Side-chain changes in an antibody Fv modelled against a PqqD family chaperone

The target was a lasso peptide biosynthesis PqqD family chaperone from Chloroflexota, possibly a single domain of it, with the sequence: MITLKSSVVYNSQHVVATEVDQDVVILNSQSGKYFGLDEVGARVWELVQTPQRVEDIVETIYNEYDVDKQQCQEDLTLLLEQLQESGLVQVL

The starting Fv, with its heavy chain (HC) and light chain (LC) each numbered sequentially, was: VH: EVQLVESGGGLVQPGGSLRLSCAASEFIISKHHMSWVRQAPGKGLEWVSVILRKGKTLYADSVKGRFTISRDNSKNTLYLQMNSLRAEDTGVYYCARGKLTRIEYWGQGTLVTVSS VL: DIQMTQSPSSLSASVGDRVTITCQASQDIFRYLNWYQQKPGKAPKLLIFDASRLQTGVPSRFSASGSGTDFTFTISSLQPEDIATYYCHQGYILEFTFGQGTRLEIK

All structures and outcomes here were computed by structure prediction, and none was measured in an assay.

Trial 1. Proline in place of HC Leu100, together with leucine in place of LC Phe30, lowered predicted affinity relative to the starting design. Leu100, in CDR-H3, had rested on target Asp23, Val25 and Gly36, while Phe30, in CDR-L1, had lain against the helical residues Gln82 and Glu85. The variant could not be placed reliably on the target. Proline constrains a loop and leucine offers less surface than phenylalanine, so either could have been responsible. The starting sequence remained the working design.

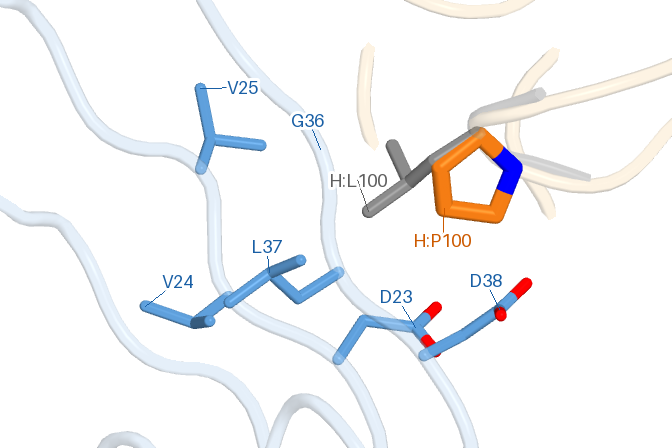
Proline in place of HC Leu100, overlaid on the earlier design's pose near target Asp23, Val25 and Gly36, with the old side chain gray, the new one orange and target residues blue. These views use one predicted model apiece and draw its polar contacts as dashes; the discussion ignores those that don't recur across predictions.

Trial 2. With tyrosine in place of LC Leu94, predicted affinity fell sharply. This CDR-L3 leucine had packed against target Val25 and Tyr34, and its main chain had hydrogen-bonded to that of Tyr34. No dependable pose emerged for the variant. The larger ring may not have fitted where the loop met the target strand, and leucine was retained.

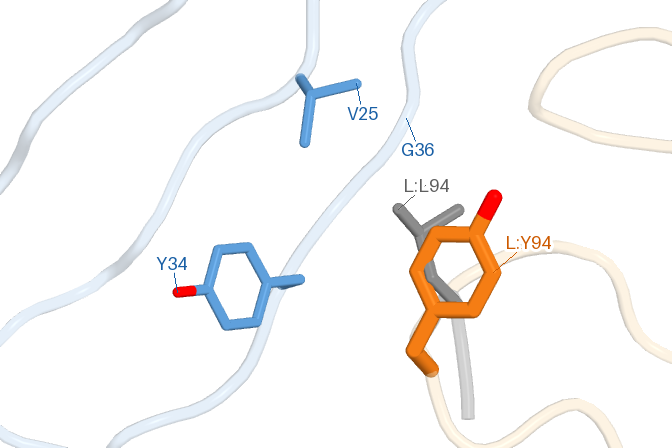
Tyrosine in place of LC Leu94, with target Val25, Tyr34 and Gly36.

Trial 3. The variant with lysine in place of HC Arg53 behaved in the model as an improved binder. Both side chains touched target Val20 from CDR-H2, but the salt bridge moved from Asp23 to the loop residue Asp21. Elsewhere, HC Thr101 reached Gly36 and LC Asp28 reached Gln82, while LC Phe30 left Gln82 and Glu85 for Asp75 and LC Tyr32 lost its hydrogen bond to Gln82. Since the charge was conserved, the slimmer lysine may have helped by letting the whole Fv settle differently. It entered the working design.

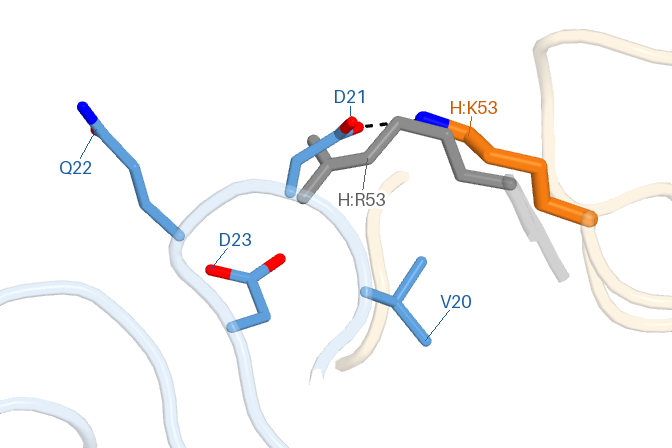
Lysine in place of HC Arg53, with target Val20, Asp21 and Asp23.

Trial 4. When tyrosine was introduced in place of LC Phe30, the predicted complex was weaker. Phenylalanine had covered target Asp75, Leu78 and Leu79, whereas tyrosine lay against Gln82 and hydrogen-bonded to Glu85. HC His33 and Lys53 gained polar contacts with Asp23, but LC Tyr32 came away from Leu37. The new polar bonds apparently did not repay the loss of nonpolar packing in this pose, and the change was dropped.

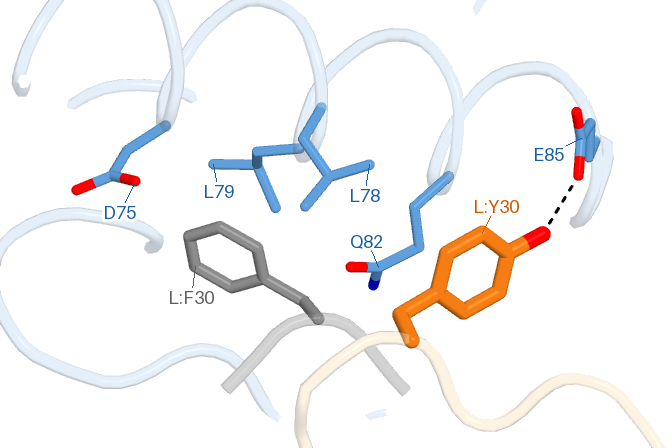
Tyrosine in place of LC Phe30, with target Asp75, Leu78, Leu79, Gln82 and Glu85.

Trial 5. Threonine in place of HC Ile28, combined with leucine in place of HC Lys56, improved on the working design in predicted affinity. Neither residue at position 28, in CDR-H1, made lasting contact with the target. At position 56, in CDR-H2, leucine kept the packing on target Tyr34 and gave up the lysine's hydrogen bond to it. A nonpolar side chain plausibly suited that aromatic ring, although the changes were not tested separately. Both were carried forward.

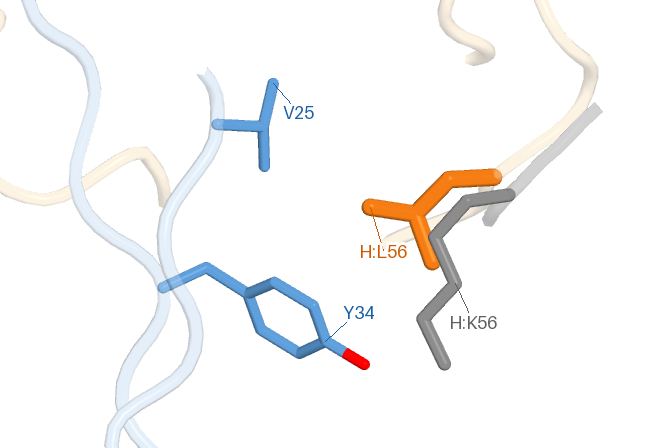
Leucine in place of HC Lys56, with target Val25 and Tyr34.

Trial 6. For the variant with phenylalanine in place of HC Leu100 and threonine in place of LC Asp28, predicted affinity dropped steeply. Phenylalanine kept the leucine's contacts with target Asp23, Val25 and Gly36 and extended to Leu37. Threonine, in CDR-L1, touched Glu85 instead of Gln82 and removed a negative charge beside that glutamate. However, HC Lys54 lost its hydrogen bond to the Glu19 backbone, and LC Phe30 slid from Asp75 and Leu79 toward Glu81 and Glu85. The bulkier ring may have displaced the Fv, though the threonine could also have contributed. Neither change was kept.

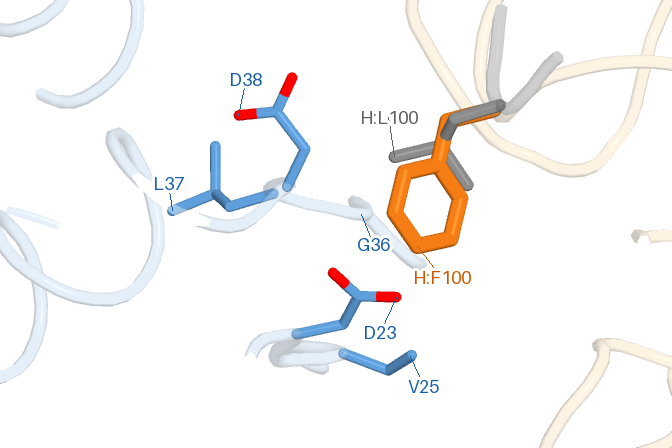
Phenylalanine in place of HC Leu100, with the old binder overlaid on the new pose near target Asp23, Val25, Gly36 and Leu37.

Trial 7. The variant with arginine in place of HC Lys53 and tyrosine in place of LC Phe30 was modelled as a severely compromised binder. Arginine preserved the salt bridge to target Asp21 and added a hydrogen bond to the Val20 backbone. Tyrosine again left Asp75, Leu78 and Leu79 for Gln82 and Glu85. LC Tyr92 lost its main-chain hydrogen bond with Gly36, and LC Leu94 lost contact with Phe35. This suggested a looser hold of CDR-L3 on the strand, and the pair was discarded.

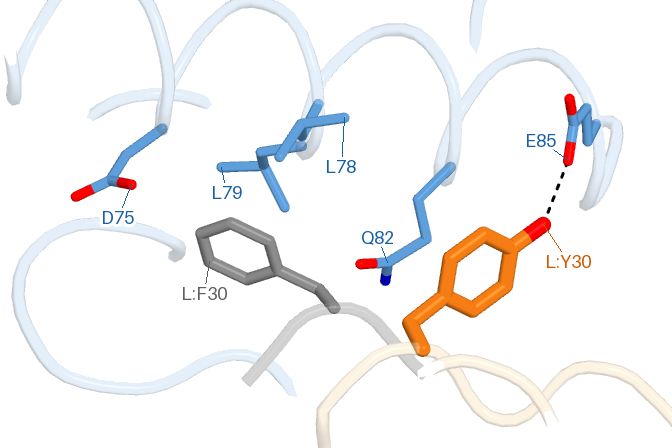
Tyrosine in place of LC Phe30, with target Asp75, Leu78, Leu79, Gln82 and Glu85.

Trial 8. Valine in place of LC Ile93 made the predicted complex tighter. Both of these beta-branched residues packed from CDR-L3 onto target Phe35, so the contacts did not explain the gain. Valine joined the working design.

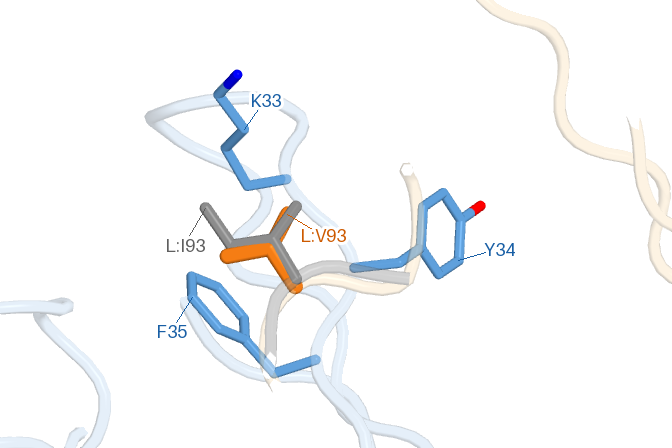
Valine in place of LC Ile93, with target Lys33, Tyr34 and Phe35.

Trial 9. Arginine in place of HC Lys53, this time alone, brought a large decline in predicted affinity. Like lysine, it touched target Val20 and formed a salt bridge with Asp21, so the choice of aspartate could not account for the preference. More distant contacts largely reversed the shifts of trial 3: LC Phe30 returned from Asp75 to Gln82 and Glu85, HC Thr101 left Gly36, and LC Asp28 left Gln82. This supported the inference that position 53 influenced how the whole Fv sat. Lysine stayed.

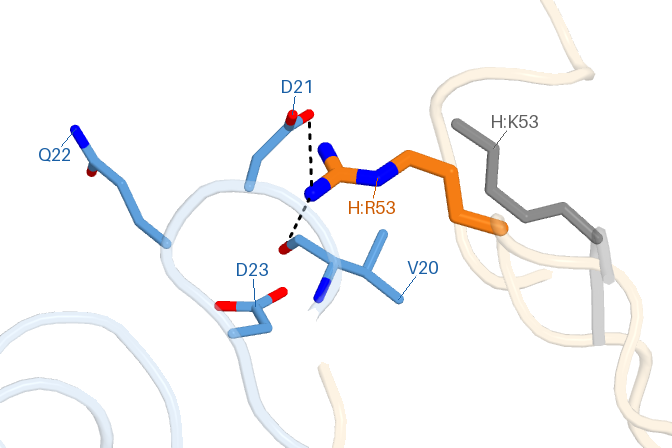
Arginine in place of HC Lys53, with target Val20, Asp21 and Asp23.

Trial 10. With tyrosine in place of LC Phe30 and asparagine in place of LC Tyr92, predicted affinity rose. Tyr92, in CDR-L3, had packed on target Phe35, Leu37 and Gln82 and hydrogen-bonded to Ser86. Asparagine gave up these contacts, kept the main-chain bond with Gly36 and formed a hydrogen bond to Gln82. Phe30 had touched Asp75 and Leu79, with a backbone bond to Gln82; Tyr30 now packed on Leu78, Leu79 and Gln82. The smaller residue at position 92 may have let tyrosine stay on the leucines it had abandoned in trials 4 and 7. Asparagine was never tested alone, so the gain belonged to the pair, and both were adopted.

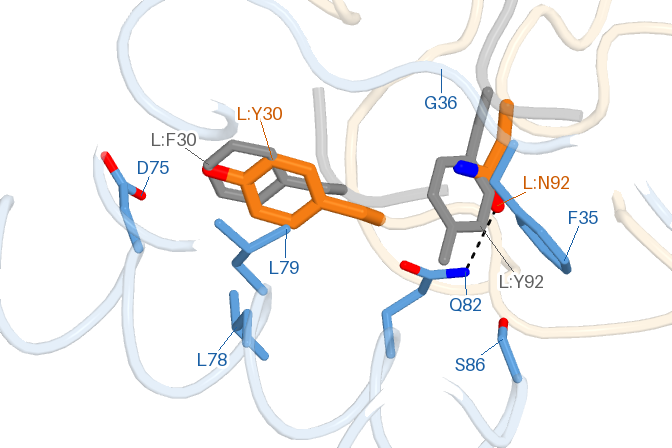
Asparagine in place of LC Tyr92 and tyrosine in place of LC Phe30, with target Phe35, Gly36, Leu78, Leu79, Gln82 and Ser86.

Trial 11. The variant with only phenylalanine in place of HC Leu100 was predicted to be a much poorer binder. Leucine had sat on target Asp23, Val25 and Gly36, but the variant yielded no trustworthy pose. Taken with trials 1 and 6, this suggested a site matched to the size and shape of leucine, which was retained.

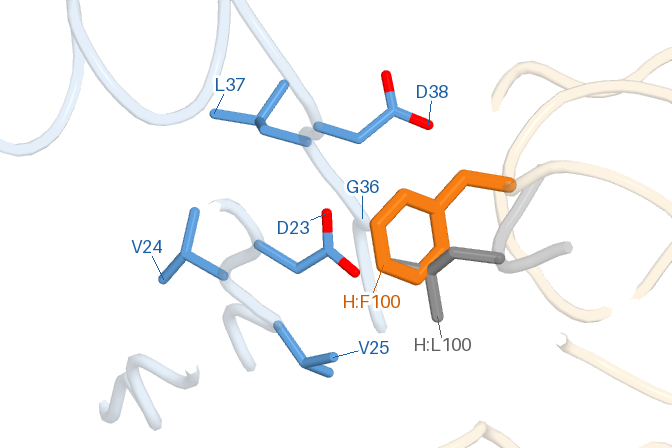
Phenylalanine in place of HC Leu100, with target Asp23, Val25, Gly36 and Leu37.

Trial 12. When tyrosine was introduced in place of LC Gln27, the predicted strength of the complex was essentially no different. The glutamine, in CDR-L1, had made no persistent contact, whereas tyrosine hydrogen-bonded to the backbone at target Glu85 and Ser86. Such bonds at the rim of an interface may do little more than replace bonds to water. The working design was left unchanged.

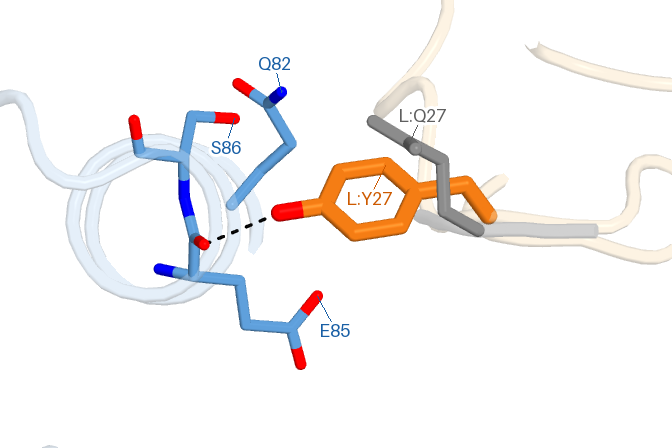
Tyrosine in place of LC Gln27, with target Gln82, Glu85 and Ser86.

Trial 13. Glutamate in place of LC Asp28 produced a decline in predicted affinity. It still touched target Gln82 and avoided the aspartate's close approach to Glu85, but the backbone hydrogen bond to Gln82 was lost. LC Tyr30 moved off Leu78 and Gln82 toward Asp75. At Asp38, HC Thr101 and Arg102 gained polar contacts while LC Tyr32 lost its hydrogen bond. The longer side chain probably disturbed the fit of CDR-L1 on the helix, and aspartate was kept.

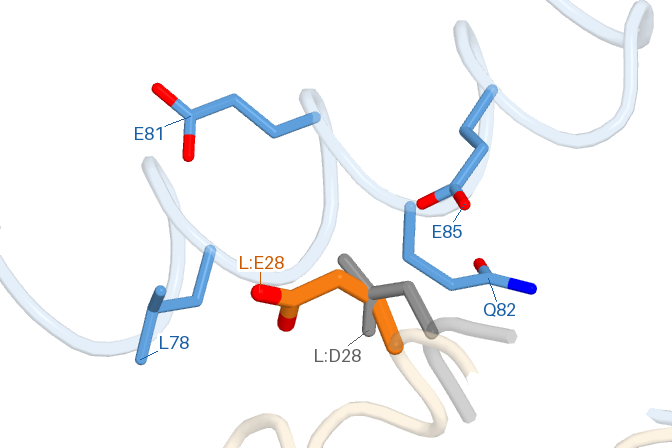
Glutamate in place of LC Asp28, with target Leu78, Glu81, Gln82 and Glu85.

Trial 14. With arginine in place of LC Val93, predicted affinity fell far below that of the working design. Arginine still packed on target Phe35 but also reached Lys33, bringing positive charges together. LC Asp28 lost its backbone bond to Gln82, and LC Tyr32 came away from Asp38. Repulsion and added bulk were both plausible causes, and valine remained.

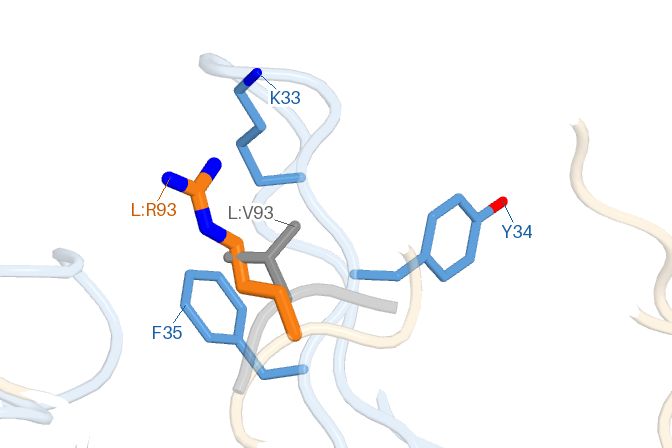
Arginine in place of LC Val93, with target Lys33, Tyr34 and Phe35.

Trial 15. The variant with methionine in place of LC Tyr30 and aspartate in place of LC Glu95 behaved in the model as a greatly weakened binder. Methionine kept contact with target Gln82 but exchanged Leu78 and Leu79 for Leu83. Glu95, in CDR-L3, had only grazed Lys33, and the shorter aspartate made no steady contact. LC Arg53 gained a salt bridge to Glu39, but LC Asp50 also approached that acid. Uncovering Leu78 and Leu79 was a likely cost, although neither change was isolated. Both were set aside.

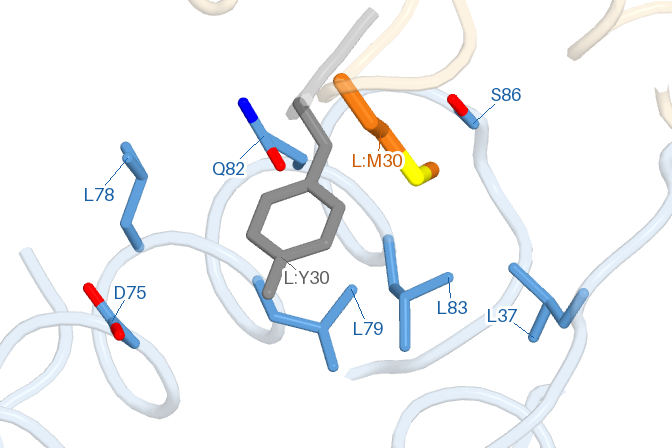
Methionine in place of LC Tyr30, with target Leu78, Leu79, Gln82 and Leu83.

The best design overall was that of trial 10, which carried HC Thr28, Lys53 and Leu56 and LC Tyr30, Asn92 and Val93. Its interface was modelled with confidence, and its predicted affinity was far above that of the starting design. Its sequence was: VH: EVQLVESGGGLVQPGGSLRLSCAASEFTISKHHMSWVRQAPGKGLEWVSVILKKGLTLYADSVKGRFTISRDNSKNTLYLQMNSLRAEDTGVYYCARGKLTRIEYWGQGTLVTVSS VL: DIQMTQSPSSLSASVGDRVTITCQASQDIYRYLNWYQQKPGKAPKLLIFDASRLQTGVPSRFSASGSGTDFTFTISSLQPEDIATYYCHQGNVLEFTFGQGTRLEIK

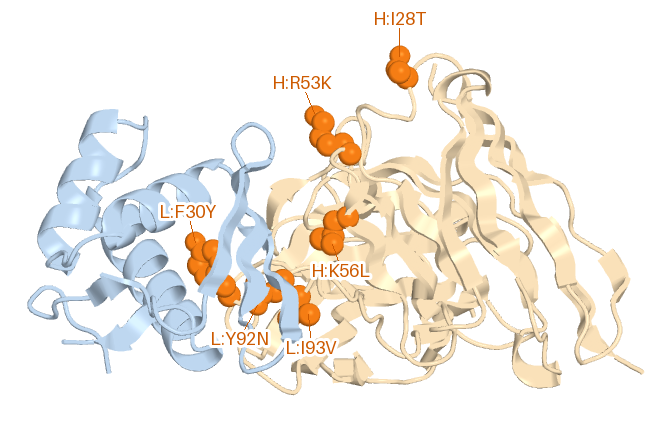
The whole final complex, with the target pale blue, the binder pale orange and the side chains that differ from the start as orange spheres.

On the target's strands, the predictions favored compact nonpolar side chains: leucine at HC 100 over Asp23, Val25 and Gly36, leucines at HC 56 and 58 against Tyr34, valine at LC 93 on Phe35, and leucine at LC 94 across Val25, Tyr34 and Phe35. LC 92 and 94 also bonded to the strand through their main chains. Beside Val20 and Asp21, lysine was preferred to arginine at HC 53, with HC Lys54 bonding to the Glu19 backbone. On the helix, the favored arrangement placed an aromatic ring at LC 30 over Leu78 and Leu79, with LC Asp28 and Asn92 bonding to Gln82, while LC Tyr32 engaged Leu37 and Asp38 nearby. Tyrosine at LC 30 was favored only in the company of Asn92.

The predictions argued against aromatic bulk at HC 100 or LC 94, a long positive side chain near target Lys33, lengthening LC Asp28, and changes that drew LC 30 off the helical leucines. Extra hydrogen bonds and salt bridges were not enough to raise predicted affinity when this packing was disturbed.